Editing a minibinder against the flagellar chaperone FliS

The target is FliS, a flagellar secretion chaperone from Oceanospirillaceae.

Target sequence: MNNAQGSKAYQQINIASEVENASPHRLVSMLFEGAIRQLAIAKGAIERQDTASKGTAISKTIAIIGELEGSLQDKETNEVSGNLSRLYDYMIRTLSQANIDSSTEKLNEVGLLIIEIKSGWDAIPEDQRNPPRPAEAQAGSAAEGS

Starting design: SVSSALIEALLELYRALTREDEYREALREARRRFREKRGGLDEDDLIDFALDFLREFRRRRRR

The two are predicted to dock like this:
């Protein structure tokens, strides 16, 4: 259902609802979405020669990737975790260089990597994701209504 | 480039977020900080919320 009149109001309600109901899996998906959005903002800023907006958007993207990397465990003992950490490091270095060079090509490269990772993340079967919401929240007396 | 094995490792590592009560406490704290925001909400506020959760969860898991 597309409702153009309510898109701004729907966004406000949707954002608040996401905060109150988000699972850890959904939170990570939000971070990938946010990184993709910031890369698009940075690309537009480069095309407009808006250096301040470019730097801000790239810095936000780097912060997101850094937190994702910092959340990895066993990077030195798990070979795959270590390889993923190096991939995140590559993305951060590439973004830093994109900021210096104003390179939309480097932003696109990182964007494609993020999209690929997000695609795998979102494809996790629901029964392998975060635990379901507490039974209290699910079993609330509001169950059947829309 | 990113391989399916790397994606699975990422998923396995982040899935640990869901096996402990610590994630619920981290969510509660991130939600509290989010509710202190004033004015209109935008996507940057949602991103800040998600980052606060990760930072708080990592802090609690690391001691």
């Amino acid at each position: 259902m597309n409702n153009a009149q309510g898109s701004k109001a729907y966004q406000q309600i949707n954002i608040a609802s996401e905060v109150e109901n988000a699972s850890p899996h959904r939170l990570v998906s939000m971070l990938f979405e946010g990184a993709i959005r910031q890369l698009a903002i940075a690309k537009g800023a480069i095309e407009r020669q808006d250096t301040a907006s470019k730097g801000t958007a790239i810095s936000k993207t780097i912060a997101i990737i850094g937190e994702l990397e910092g959340s990895l465990q066993d990077k030195e003992t798990n070979e795959v975790s270590g390889n993923l950490s190096r991939l995140y490091d590559y993305m951060i270095r590439t973004l830093s260089q994109a900021n210096i060079d104003s390179s939309t090509e480097k932003l696109n490269e990182v964007g494609l990597l993020i999209i690929e990772i997000k695609s795998g993340w979102d494809a996790i079967p629901e029964d392998q994701r975060n635990p379901p919401r507490p039974a209290e929240a699910q079993a609330g007396s509001a169950a059947e209504g829309s | 480039s990113v391989s399916s094995a790397l994606i699975e490792a990422l998923l396995e590592l982040y899935r640990a977020l869901t096996r402990e009560d610590e994630y619920r406490e981290a969510l509660r704290e991130a939600r509290r900080r989010f509710r202190e925001k004033r004015g209109g909400l935008d996507e940057d506020d949602l991103i800040d919320f998600a980052l606060d959760f990760l930072r708080e969860f990592r802090r609690r898991r690391r001691r």

The starting design has 63 residues and three helices. Helix 1 lays mostly hydrophobic side chains against target residues including I117, W121 and I124, and reaches P24 and P131. Helix 2 meets the target's V19 and E20. Helix 3 covers target L27, M30, L31 and I64, with salt bridges to R37, K60 and E67.

All structures here, and all verdicts on whether binding rises, falls or holds, are computed rather than measured. Each mutant is made from and compared with the working design, the best so far.

1. L10A shortens a helix 1 leucine that rests on target I117. The mutant is predicted to bind worse. Alanine loses that contact and only grazes target W121, probably leaving a hydrophobic space unfilled.

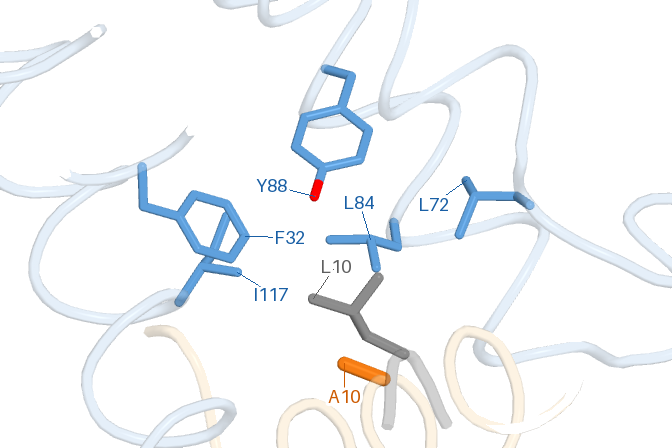
L10A near target L72, L84 and I117, with the old side chain gray, the new one orange and target residues blue. Throughout, dashed lines are the polar contacts of just the one model drawn; the description keeps to bonds found in a majority of the models.

2. F34H changes the helix 2 ring that lies against target V19. Predicted binding is reduced. Histidine hardly reaches the valine, suggesting that a smaller, more polar ring is a poor cover for this greasy spot.

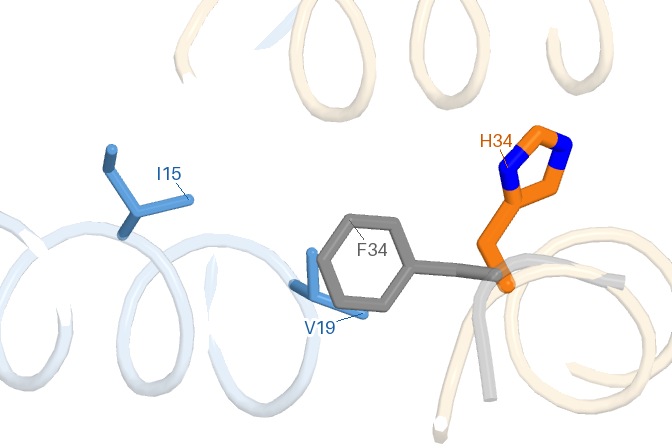
F34H beside target I15 and V19.

3. L41K/L46M/R55G replaces a loop leucine on target I15, a helix 3 leucine on target M30 and an arginine paired with target E67. It underperforms in silico. Methionine reaches both I15 and M30, but the salt bridge is gone, and position 41 loses its packing and its backbone hydrogen bond to target Q12. Either site could account for the drop.

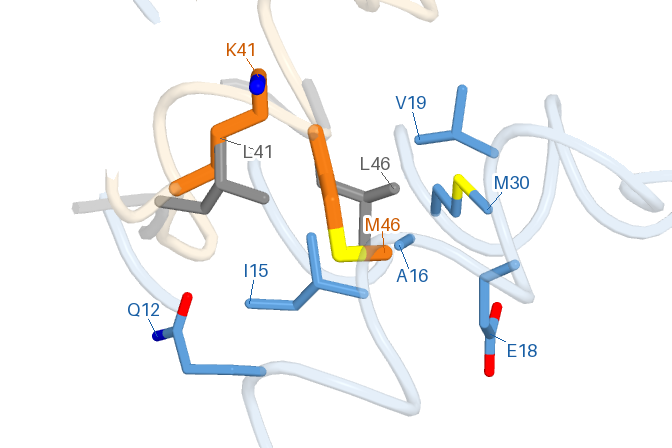
L46M and L41K with target Q12, I15 and M30.

4. R62F alters a tail residue that has no lasting contact with the target. Predicted binding is essentially unchanged, and the edit is not kept. Phenylalanine finds no steady partner either, so this position seems to lie outside the interface.

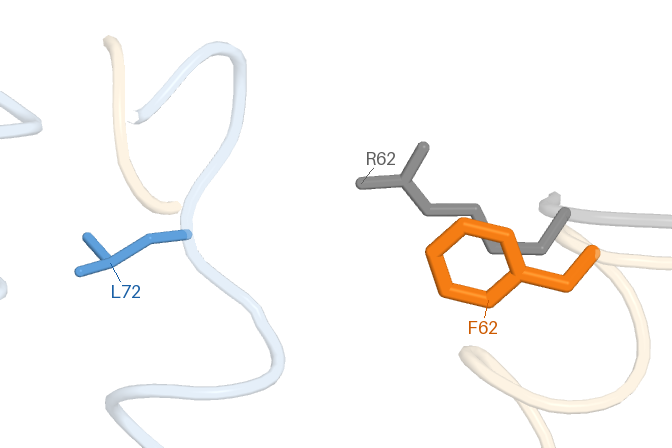
R62F with target L72.

5. L10K puts a charged side chain in place of the leucine on target I117. This is expected to be a weaker binder. Lysine gives up I117 and merely brushes target I124, presumably because its charge is unwelcome in nonpolar surroundings.

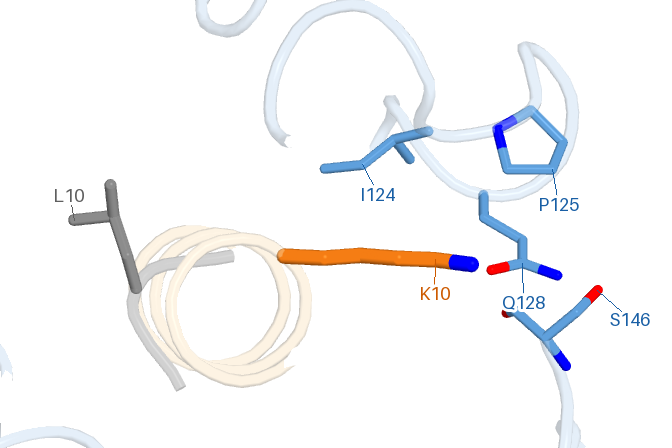
L10K near target I124 and Q128, with the old binder overlaid on the new pose.

6. E43N/F49W/R55Y edits helix 3, replacing the salt-bridge partners of target R37 and E67 and the phenylalanine on target V19 and L27. It is predicted to bind far worse. The binder can no longer be placed reliably, so its new contacts are unknown. Lost charge pairs and the bulk of tryptophan are both plausible causes.

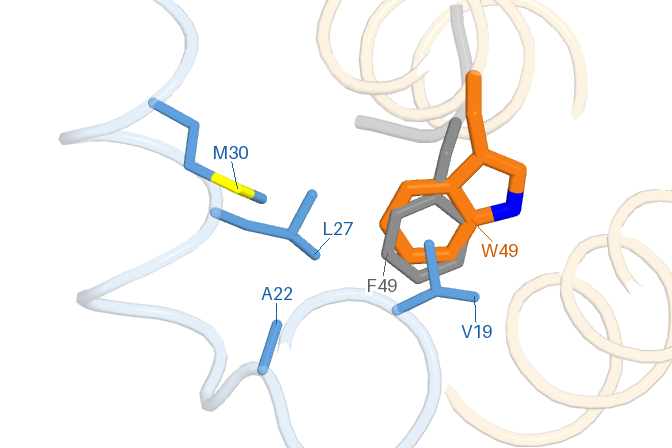
F49W with target V19, A22, L27 and M30.

7. L41K/R55H/R58Y changes the leucine on target I15 and both arginines that pair with target E67. Predicted binding is reduced. Lysine keeps the backbone bond to target Q12 but not the I15 packing, histidine scarcely meets E67, and tyrosine rests on target G70. Leaving E67 without either salt bridge probably contributes.

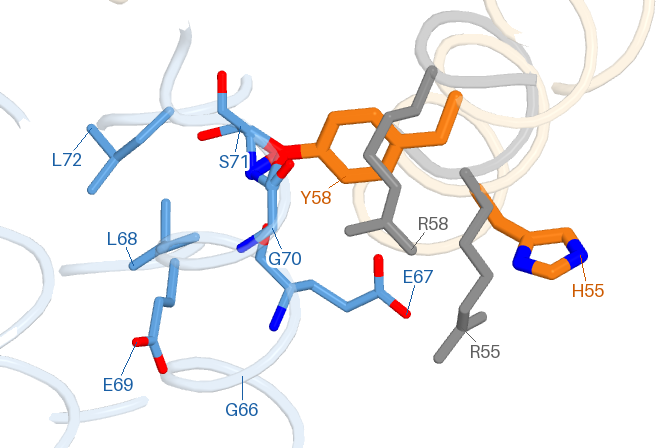
R58Y and R55H around target E67, G70 and S71.

8. R31I replaces a helix 2 arginine that hydrogen-bonds to the target backbone at V19, E20 and A22. The mutant underperforms by a wide margin in silico. Isoleucine leans on V19, but its side chain cannot donate hydrogen bonds. The arginine's network appears to be an anchor that a hydrophobic contact cannot replace.

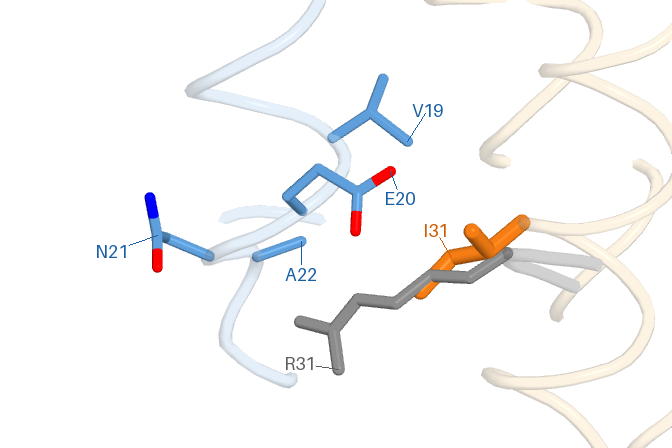
R31I beside target V19, E20, N21 and A22.

9. L10Y swaps the leucine on target I117 for an aromatic ring. The mutant is predicted to bind worse. Tyrosine touches target L84 and W121 as well as I117, so its own contacts do not explain the result. Taken with alanine and lysine, it suggests a site suited to a medium-sized nonpolar side chain.

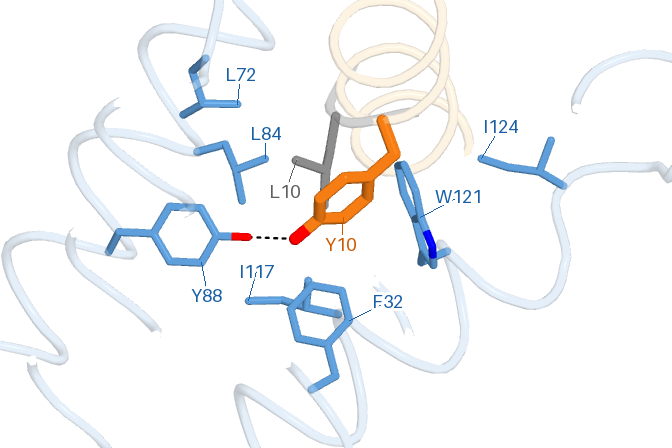
L10Y among target L84, I117 and W121.

10. R35Y changes a helix 2 arginine that forms a salt bridge with target E20. It performs about the same in silico and is not carried forward. Tyrosine lies against target V19 and E20, and that packing may offset the lost charge pair.

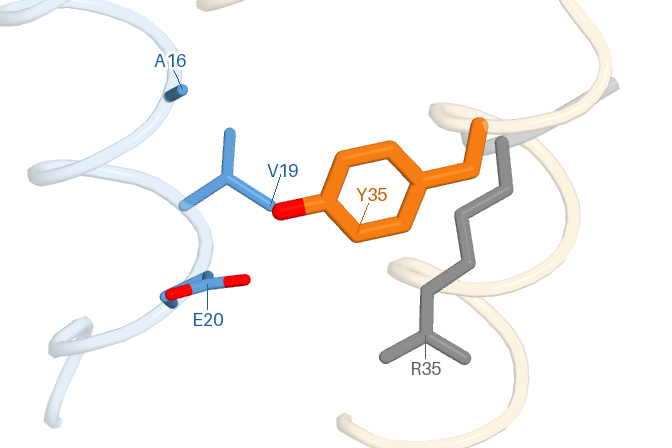
R35Y with target A16, V19 and E20.

11. L54Q puts an amide where a helix 3 leucine contacts target L31 and E67. A weaker binder is expected. Glutamine keeps L31 and adds a hydrogen bond to target S71, which may not repay the cost of taking a polar group out of water.

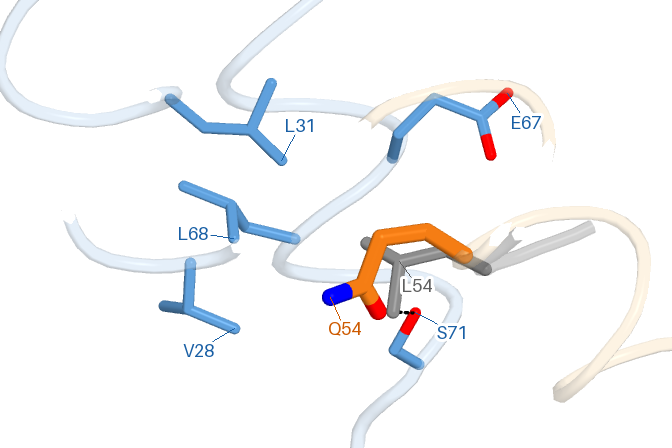
L54Q near target L31, E67 and S71.

12. F49I exchanges the ring on target V19 and L27 for a branched side chain. Predicted binding is sharply reduced. No dependable bound arrangement emerges, so contacts cannot explain why. Since isoleucine is also hydrophobic, its shape or its lower preference for helices may be the problem.

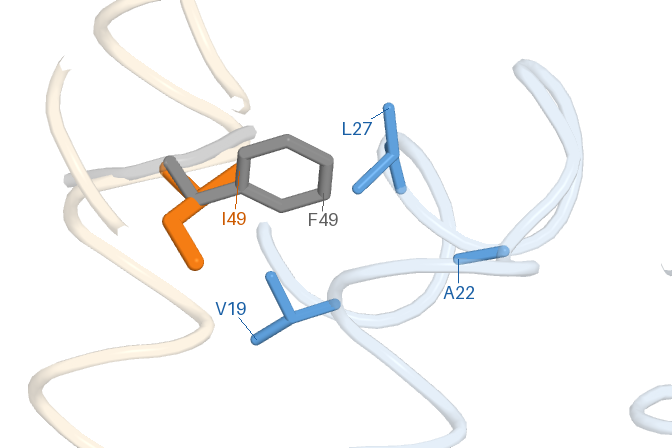
F49I with target V19, A22 and L27.

13. I7T/F49L/R58Q edits an isoleucine on target G120, the ring on target V19 and L27, and an arginine paired with target E67. The mutant underperforms in silico. Threonine makes no steady contact, and glutamine trades the salt bridge for hydrogen bonds to target E67 and S71. Leucine retains both of the ring's partners, so the cost may lie with the other edits.

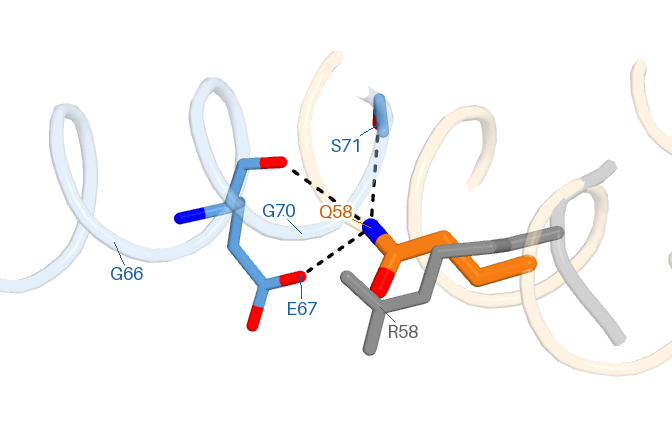
R58Q beside target E67, G70 and S71.

14. D42N/I47S/F49L changes a loop aspartate that grazes target I15, an isoleucine seated on target L31, G34 and I64, and the ring on target V19 and L27. It is expected to be a much weaker binder. Its position on the target becomes uncertain. Because the complex held together with F49L in mutant 13, the small, polar serine is the leading suspect, though it is not tested alone.

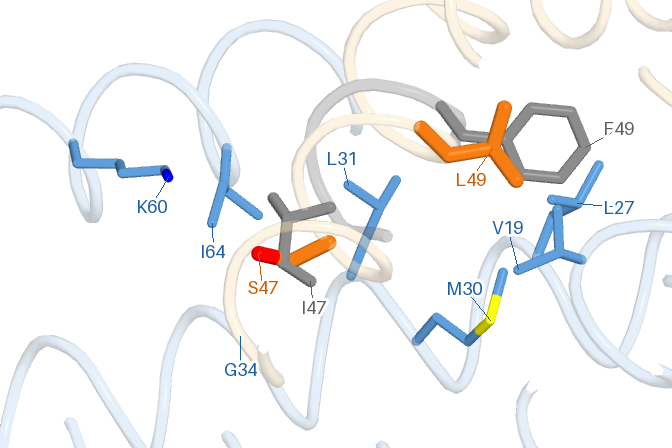
I47S and F49L with target V19, L27, L31, G34 and I64.

15. T18V replaces a hydroxyl with a methyl where helix 1 meets target P24 and P131. Predicted binding is improved, and this becomes the working design. Valine keeps both contacts, and the binder's Y14 now reaches target P24 too. A nonpolar side chain of nearly the same shape likely suits the proline rings better.

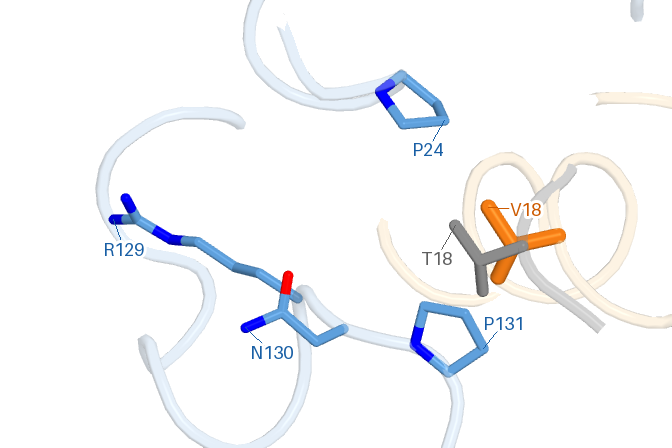
T18V near target P24 and P131.

16. V2P, made on the T18V design, changes a valine near the binder's N terminus that sits on target S119 and G120. It outperforms the working design in silico and is kept. Proline holds the same partners, while the binder's L6, I7 and L13 gain packing against target G120, I124 and V80, respectively, and some other helix 1 contacts fade. Its rigid ring may help settle the start of the helix.

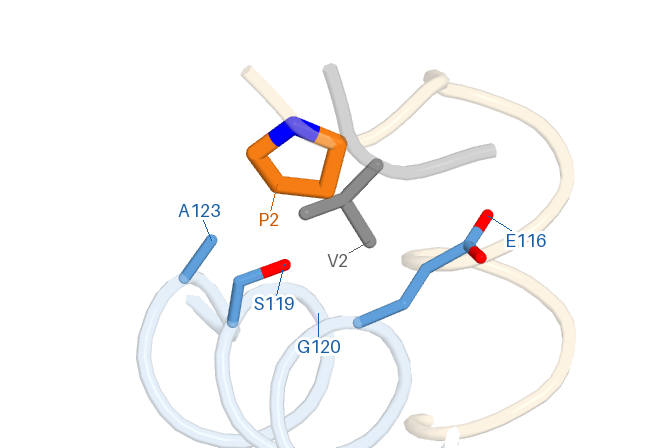
V2P with target E116, S119, G120 and A123.

17. A16Q/L17M/A50G is made on the V2P/T18V design. The binder's A16 has a backbone hydrogen bond to target Q73, L17 lightly touches target P24, V28 and Q73, and A50 rests on target L27 and L31. The mutant is predicted to bind better, and all three edits are kept. Glutamine preserves the backbone bond, methionine adds only a faint touch on target S71, and glycine just skims L31. These contacts do not explain the gain, and no single edit can be credited.

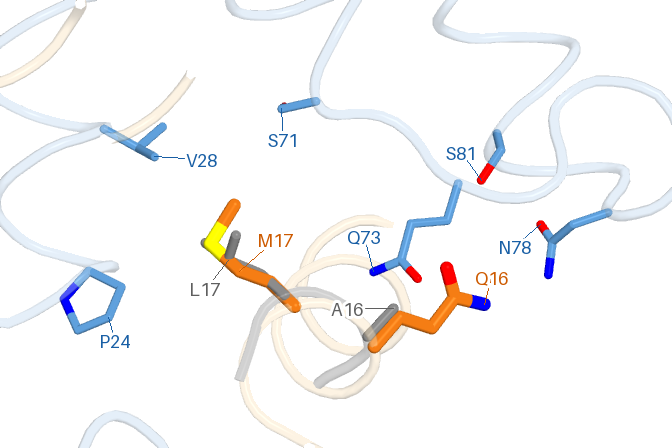
L17M and A16Q near target P24, V28, S71 and Q73.

The best design overall carries V2P/A16Q/L17M/T18V/A50G and is predicted to bind far better than the start.

Final design: SPSSALIEALLELYRQMVREDEYREALREARRRFREKRGGLDEDDLIDFGLDFLREFRRRRRR

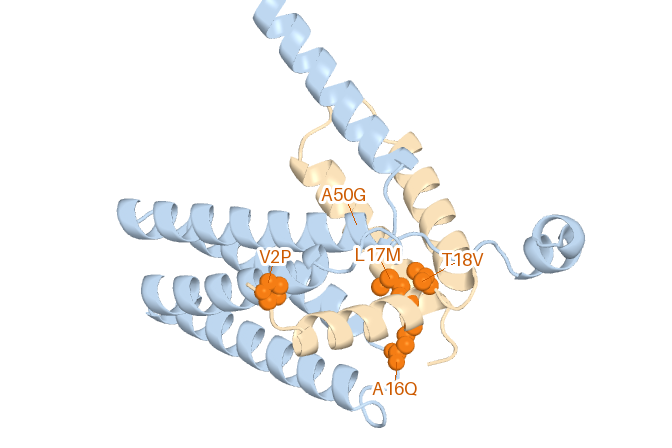
The final complex, with the target pale blue, the binder pale orange and side chains that differ from the start as orange spheres.

The predictions favor a binder with well-fitted hydrophobic side chains. That means leucine at binder position 10 against target I117, phenylalanines at 34 and 49 around target V19, and leucine at 54 and probably isoleucine at 47 against target L31. They also favor valine at 18 on the target's P24 and P131, proline at 2, and glutamine, methionine and glycine at 16, 17 and 50 as a set.

Among polar contacts, the clearest preference is for the binder's R31, bonded to the target backbone. Arginines at 55 and 58 facing target E67 look worth keeping, though they are changed only alongside other edits. Binder positions 35 and 62 each tolerate an aromatic replacement. The changes to avoid are making the hydrophobic positions polar, shrinking or enlarging position 10, and placing isoleucine at 31 or 49.